# Mutating a nanobody against a Planctomycetota nitrate reductase

Target, nitrate reductase (possibly a single domain): MINLFGQKSPRDPDAVLRIKQWAIELLGLGSDVAVTVMQLNCTEEGCPDVETVVGILEPGCQRKFKVFKPLAEVLRDDLEKVVRESIKEQE

Starting nanobody: QVQLVESGGGSVQAGGSLRLSCAASGSTSSIHVMAWFRQAPGKGREGVAVILLNDPHKDAVKGRFTISQDNAKNTLYLQMNSLKPEDTAMYYCAAADMSIDYLDFNDEDDWQYWGQGTQVTVSS

Predicted complex (target, then binder):
């Protein structure tokens, strides 16, 4: 999808902003914590073609959450699920 | 400001293994993601593996290749097993710092720093 400025179709700035805001809310992040959104090829057997990875960048502590969907298809519930699963595993 | 230097390339028979290294120097404390790319003759660069630095779950992309890092995240490794002739390519290390808030692994233009490459040749 190409926007008015001819940017590449894998970039969806509205989806990036939504996912970043959802991560801030779900994890209670401060306004100065960097959130990076990545769309990656999934190279594992049986995996979808692409996945979305959300990275939380705190000094000395970085976390990542994987959603097996293209960037534009990621829902808040998808991110909430993987965040909750990560917290349970750390307990 | 960041320099990346790859090493460990060479020639190997099919089925063999190689471990590539990428030494990072300069202002590396701001680097948050690193990746390996490769470029076969006549083709564009394609992503091979990616790692978020300081991630306690430092899993590489599954399969024949494993990405990892050493102390202080100054050296990135790519362990390549069960090599095939189609893995023949120039392999590049790439990095991005904390100012980058979106990366597409298949878009080489999204990455800020690049090494010069190291050649991997797999003979049948």
């Amino acid at each position: 999808m190409i926007n008015l400025f001819g940017q590449k179709s894998p970039r969806d700035p509205d989806a990036v902003l939504r996912i970043k805001q959802w991560a801030i809310e779900l994890l209670g992040l401060g306004s100065d914590v960097a959130v990076t959104v990545m769309q990656l090829n999934c190279t594992e057997e049986g995996c979808p073609d692409v996945e979305t990875v959300v990275g939380i960048l705190e000094p000395g502590c970085q976390r990542k959450f994987k959603v097996f969907k293209p960037l534009a298809e990621v829902l808040r519930d998808d991110l909430e699920k993987v965040v909750r699963e990560s917290i349970k595993e750390q307990e | 400001q960041v320099q990346l230097v790859e090493s460990g390339g060479g020639s190997v028979q099919a089925g063999g293994s190689l471990r590539l290294s990428c030494a990072a120097s300069g202002s590396t404390s701001s680097i948050h993601v690193m990746a390996w790319f490769r470029q076969a003759p006549g083709k564009g660069r394609e992503g091979v593996a990616v790692i978020l630095l300081n991630d306690p779950h430092k899993d590489a992309v599954k399969g024949r290749f494993t990405i990892s890092q050493d102390n202080a995240k100054n050296t990135l490794y790519l362990q390549m097993n069960s090599l095939k002739p189609e893995d023949t390519a120039m392999y590049y290390c790439a990095a991005a710092d904390m100012s980058i808030d979106y990366l597409d692994f298949n878009d080489e233009d999204d990455w800020q720093y690049w090494g010069q490459g190291t050649q991997v040749t797999v003979s049948s």

The site centred on target strands carrying the hydrophobic Met38, Leu40, Val53 and Leu57, together with Thr36, Gln39, Asn41, Gln62 and Lys64. Helices contributed Val16, Lys20 and Leu71. The starting binder paired its CDR3 backbone with target Val37 and Gln39, while CDR1 and CDR2 rested against side chains of the strands. Residues are numbered sequentially along each chain, not by an antibody scheme.

All structures and binding outcomes here were predicted, not measured. Each round mutated the running best, initially the starting nanobody.

## Round 1: L52D, L53F

Predicted binding strength for the L52D/L53F variant was lower than for the running best. In CDR2, Leu52 had lain against target Met38 and Lys64, while Leu53 only grazed target Gln62. The variant could not be placed reliably. A carboxylate beside methionine may have been costly, but the two mutations were not separated.

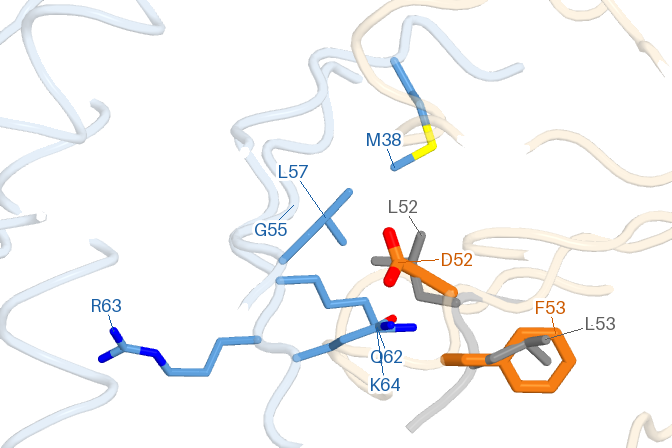
L52D and L53F laid onto the earlier pose, with old side chains gray, new ones orange, and target residues, including Met38, Gln62 and Lys64, blue. The close-ups each come from a single predicted structure, whose polar contacts are dashed; a bond that most other predictions lack is treated as absent in the text.

## Round 2: H32Q, L52R, N54Q

As a result of H32Q, L52R and N54Q, predicted affinity fell. Binder His32 in CDR1 had touched target Leu57, and Asn54 in CDR2 had touched target Gln62. No dependable binding mode emerged. Position 52 had now carried either charge without benefit, perhaps because target Met38 favors an uncharged neighbour, though other mutations were present both times.

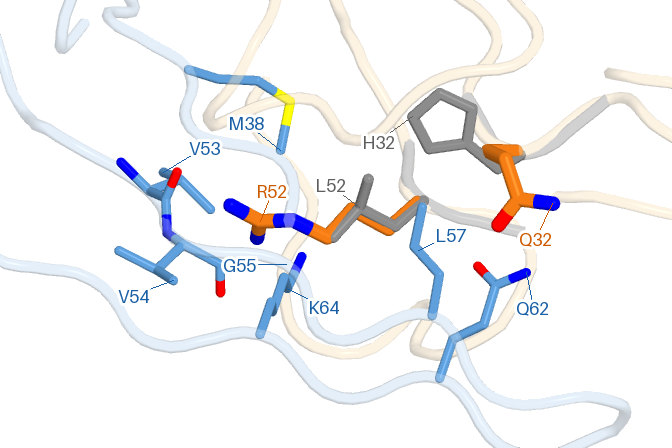
L52R and H32Q laid onto the earlier pose, near target Met38, Leu57 and Lys64.

## Round 3: L52Y, D109N

The prediction for L52Y with D109N was a large improvement, and this became the running best. Binder Tyr52 kept leucine's contacts with target Met38 and Lys64, reached Val53, and hydrogen-bonded to Thr36 and to the backbone of Thr36 and Gly55. In CDR3, Asn109 gave up aspartate's salt bridge to target Lys8.

The binder shifted, settling its Leu53 onto target Gly55, Leu57 and Lys64, while its His32 and Val50 left target Leu57 and Leu40, respectively. Tyrosine was the likelier contributor, since its ring can cover hydrophobic surface while its hydroxyl satisfies polar groups, but it was not tested alone.

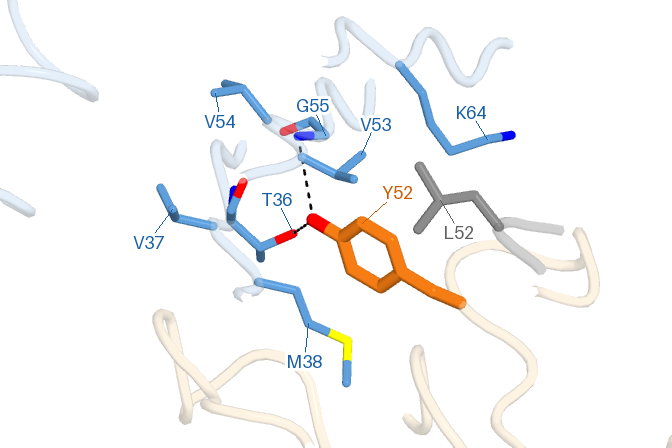
L52Y among target Thr36, Met38, Val53, Gly55 and Lys64.

## Round 4: D101T

Versus the running best, D101T was predicted to bind worse. In CDR3, Asp101 had formed a salt bridge with target Lys20 and paired its backbone with target Val37. Threonine offered Lys20 only a neutral hydrogen bond, and the backbone pairing moved to target Val35 as the binder shifted. Binder Tyr102 also left target Gln39. Both the missing charge and the altered pairing may have mattered.

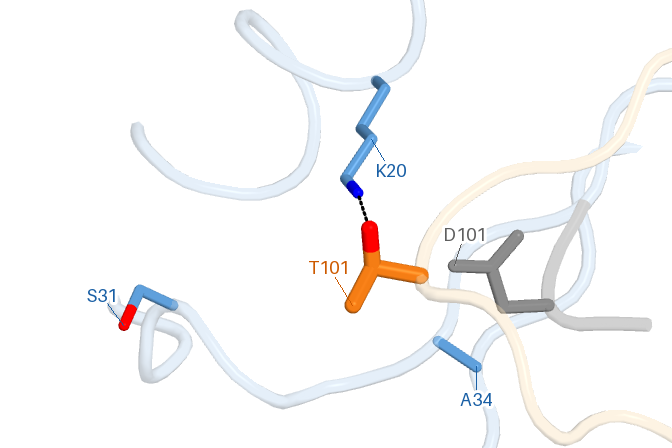
D101T with target Lys20, Ser31 and Ala34, the old binder laid onto the new pose.

## Round 5: L53I

Following L53I, the target was expected to be bound far worse than by the running best. Leucine's packing against target Gly55, Leu57 and Lys64 gave way to a hydrogen bond from the Ile53 backbone to target Gln62. Next door, binder Tyr52 lost its hydrogen bonds to the target backbone. Isoleucine is similarly hydrophobic but branches closer to the main chain, which may have unsettled this part of CDR2.

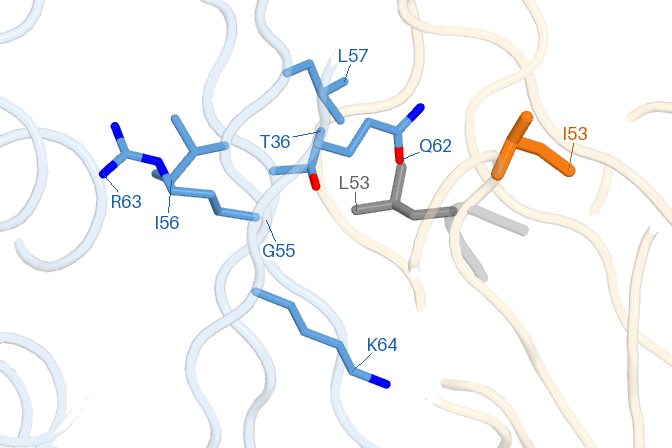
L53I beside target Gly55, Leu57, Gln62 and Lys64.

## Round 6: D101E

Computed binding strength for the D101E variant was below that of the running best. Glu101 preserved both the salt bridge to target Lys20 and the backbone bond to Val37, but binder Asp104 stopped packing against target Gln39. Charge alone therefore seemed insufficient, and aspartate's shorter reach may have fitted the paired strands better.

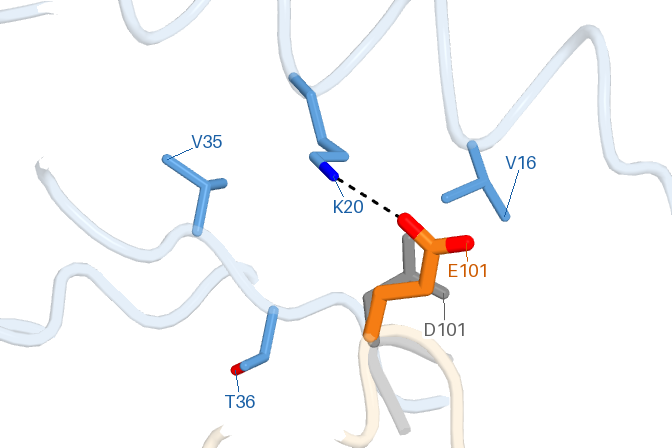
D101E near target Val16, Lys20, Val35 and Thr36.

## Round 7: D55Y, L103S, D110L

With D55Y, L103S and D110L, much predicted affinity was lost. Binder Asp55 in CDR2 and Asp110 in CDR3 had formed salt bridges with target Lys64 and Arg11. Binder Leu103 had covered target Met38 while pairing with the backbone on either side of it. The variant had no trustworthy placement, plausibly because complementary charges and hydrophobic cover were removed together.

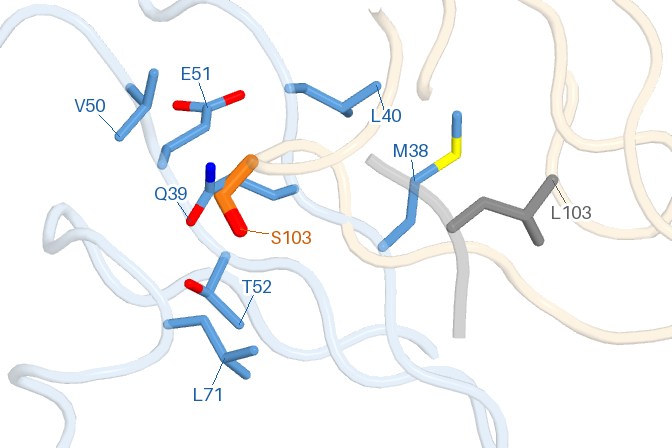
L103S laid onto the earlier pose, by target Met38, Gln39 and Leu40.

## Round 8: H32Q, D101W, D110Y

H32Q, D101W and D110Y amounted to a large predicted setback. Binder His32 had rested on target Thr36, and the two aspartates had paired with target Lys20 and Arg11. The variant's position was uncertain. Bulky neutral rings cannot replace salt bridges, which offered a possible explanation without singling out one mutation.

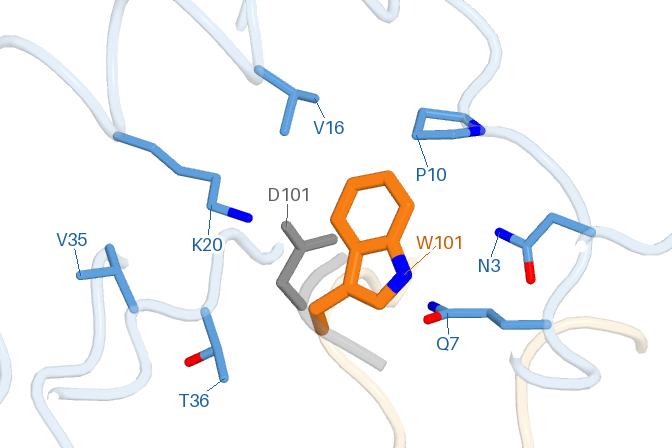
D101W with target Pro10, Val16, Lys20 and Val35.

## Round 9: Y52L, M98A, D101E

Against the running best, the Y52L/M98A/D101E variant was modelled as binding worse. Leu52 still touched target Met38 and Lys64 but lacked tyrosine's hydrogen bonds, and binder Leu53 lost its packing as the pose changed. In CDR3, Ala98 retained methionine's contact with target Leu57. Since D101E had been unfavorable alone, the decline could not be assigned to losing tyrosine.

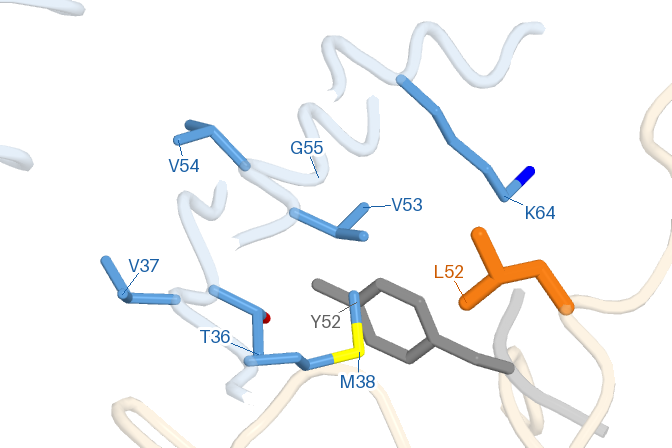
Y52L among target Thr36, Met38, Val53 and Lys64.

## Round 10: K58S

After K58S, the target was expected to be bound about as well as by the running best, and the mutation was not kept. Lysine and serine at this CDR2 position both merely brushed target Thr43, so there was probably little interaction to lose. A new contact between binder Leu53 and target Gln62 brought no evident benefit.

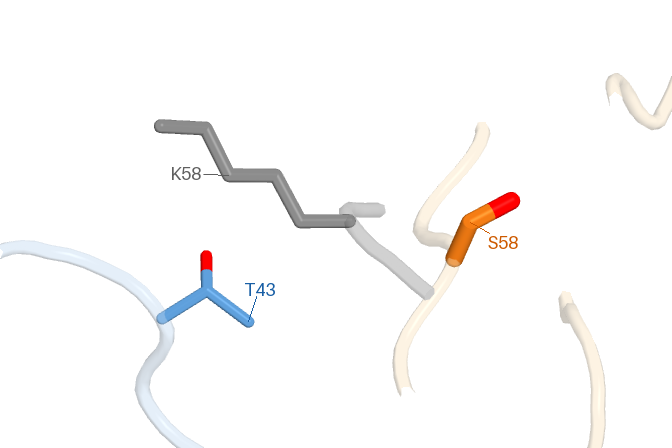
K58S beside target Thr43.

## Round 11: L53D, Y102W

Modelled binding strength for the L53D/Y102W variant was far lower than for the running best. In CDR3, Tyr102 had nestled among target Arg11, Val16, Val37, Met38, Gln39 and Leu71. No reliable complex was obtained. Tryptophan may have been too large for that space, or Asp53 poorly suited to the nonpolar surface around target Leu57, or both.

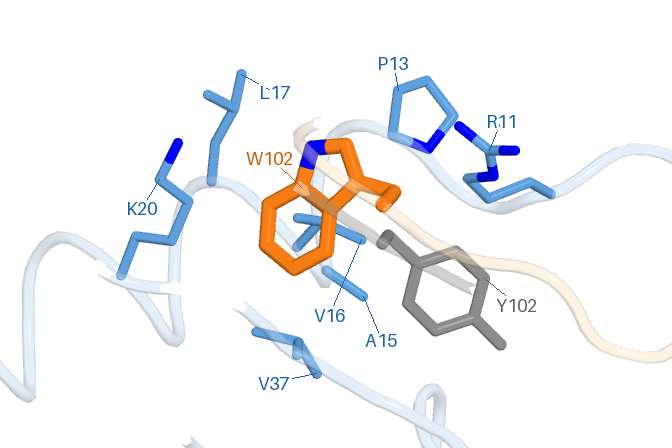
Y102W laid onto the earlier pose, near target Arg11, Val16, Lys20 and Val37.

## Round 12: D101Q, D104Q

As a result of D101Q and D104Q, computed affinity dropped sharply. Gln101 kept the backbone bond to target Val37 but reduced the Lys20 salt bridge to a hydrogen bond. Binder Asp104 had hydrogen-bonded to target Gln39, which its replacement scarcely reached. Elsewhere, binder Asn106 lost its bond to target Asn41, and binder Asp55 switched from target Lys64 to Lys66. The two longer, neutral side chains may have loosened CDR3 along the strand.

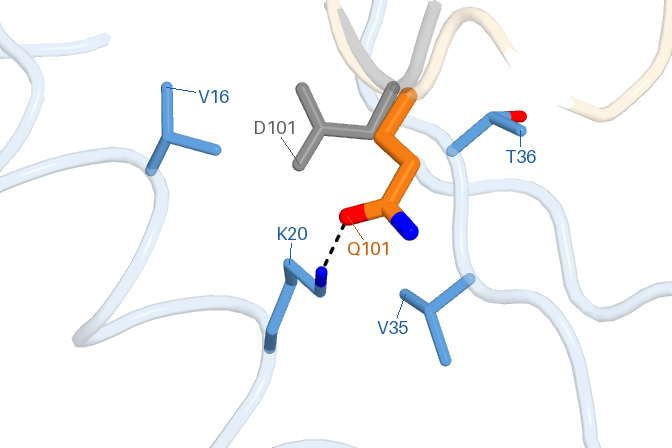
D101Q near target Val16, Lys20, Val35 and Thr36.

## Round 13: D55E, N106S

The computed verdict on D55E with N106S was a setback. Glu55 retained the salt bridge to target Lys64 and added one to Lys66. In CDR3, Ser106 lost asparagine's hydrogen bond to target Asn41 and found no lasting substitute. That loss may have outweighed the extra ion pair, since exposed salt bridges often contribute little, but neither mutation was tried separately.

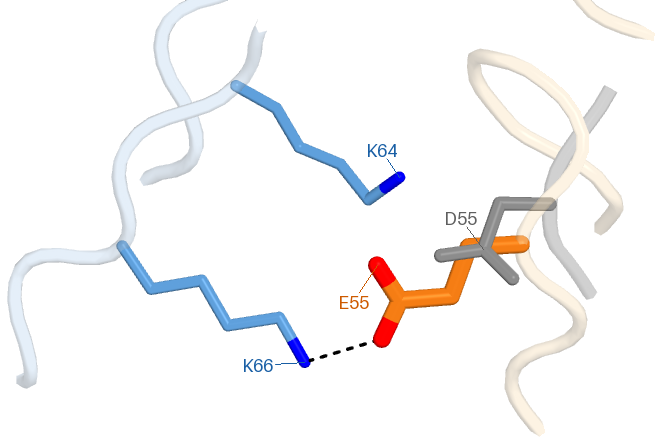
D55E with target Lys64 and Lys66.

## Round 14: L103I

Versus the running best, L103I was predicted to bind better, and it was carried forward. Like leucine, Ile103 paired with the backbone of target Val37 and Gln39 and lay against Met38, so the contacts did not explain the gain. Beta-branched residues favor extended conformations, and isoleucine may have steadied this strand-like stretch of CDR3. The same swap had been harmful at binder position 53.

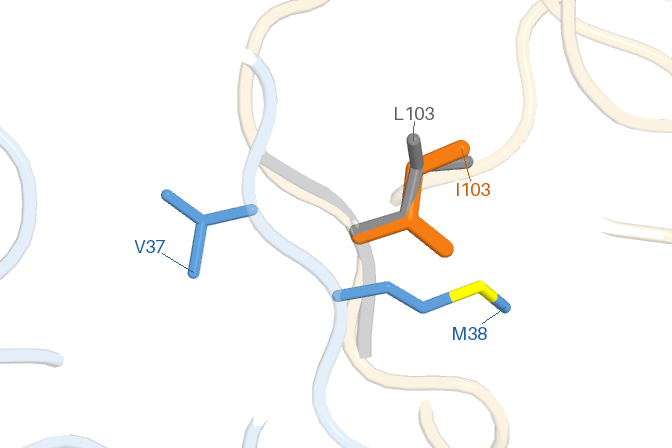
L103I beside target Val37 and Met38.

## Round 15: Y52K, D59L, D110E

Following Y52K, D59L and D110E, binding was expected to be far weaker than for the running best. Lys52 made no persistent target contact. In CDR2, Leu59 exchanged aspartate's hydrogen bond to target Asn41 for contacts with Met38 and Gln62, while binder Glu110 kept the bridge to target Arg11. The binder moved, taking its Val33 and Val50 off target Met38. Losing the tyrosine network was a plausible cause, though not an isolated one.

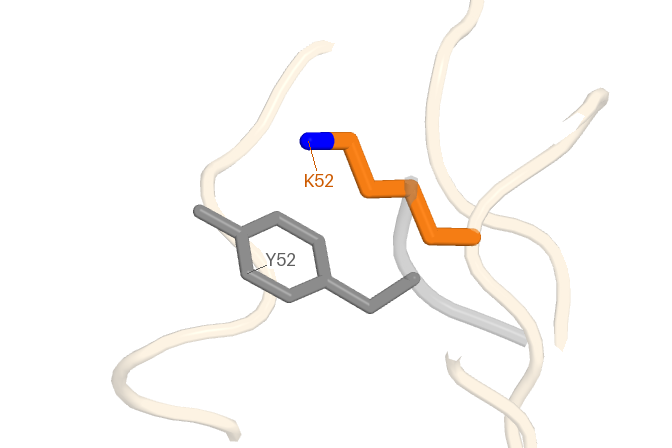
Y52K with the old binder laid onto the new pose and no target residue close enough to draw.

## Round 16: H32Y, K58Y, D59S

Predicted binding strength for the H32Y/K58Y/D59S variant was higher than for the running best, and all three mutations were kept. Tyr32 spanned target Thr36 and Leu57, where histidine had reached only Thr36. The Tyr58 backbone hydrogen-bonded to target Asn41, while Ser59 gave up aspartate's bond to that residue. Binder Leu53 came away from target Gly55 and Leu57, and binder Phe105 from target Met38. Broader coverage by the larger CDR1 ring may have helped, but the gain belonged to the mutations as a set.

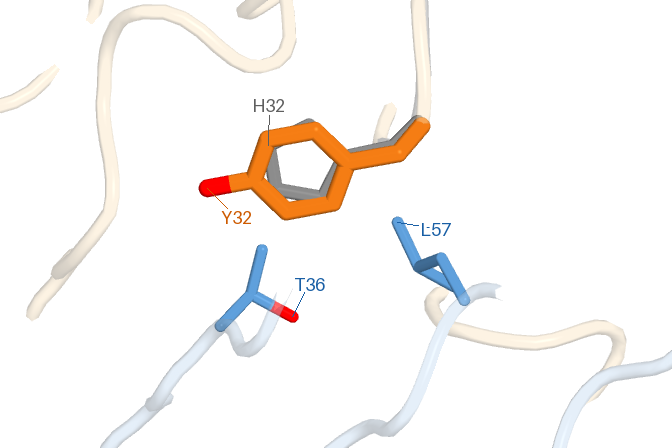
H32Y with target Thr36 and Leu57.

## The final design and what the predictions favored

The best design came from round 16. It carried H32Y, L52Y, K58Y, D59S, L103I and D109N, and was predicted to bind far better than the starting nanobody, with a confidently modelled interface.

Final sequence: QVQLVESGGGSVQAGGSLRLSCAASGSTSSIYVMAWFRQAPGKGREGVAVIYLNDPHYSAVKGRFTISQDNAKNTLYLQMNSLKPEDTAMYYCAAADMSIDYIDFNDENDWQYWGQGTQVTVSS

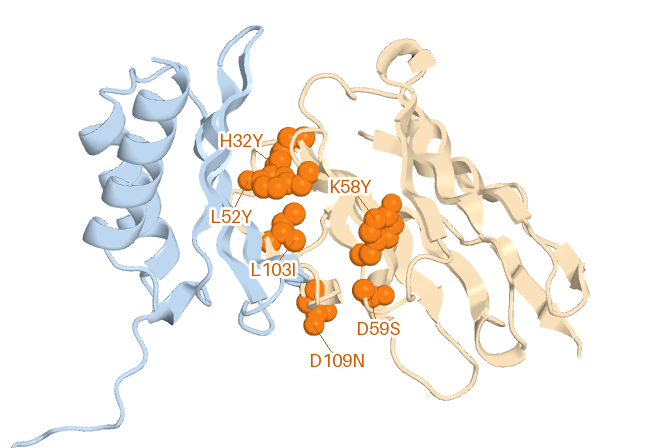
The whole final complex, with the target pale blue, the binder pale orange and side chains that differ from the start as orange spheres.

The predictions favored a CDR3 that paired like a strand with target Val37 and Gln39, through binder positions 101, 103 and 105. Position 101 did best with a short acid facing target Lys20, and position 103 preferred isoleucine to leucine beside target Met38. Binder Tyr102 covered the patch around target Val16 and Leu71, Phe105 lay on target Leu40, and Asp104 and Asn106 supplied hydrogen bonds to target Gln39 and Asn41.

In the other loops, the favored design had tyrosine at 52, combining hydrophobic packing with hydrogen bonds to the target backbone, and tyrosine at 32 across target Thr36 and Leu57. Both arrived alongside other mutations. Leucine at 53 and aspartate at 55 met target Lys64.

Single mutations argued against isoleucine at binder position 53 and against threonine or glutamate at 101. Combined mutations argued, less specifically, against charge at 52 or 53, tryptophan at 102, serine at 103, and removing the acids that faced target Arg11, Lys20 and Lys64.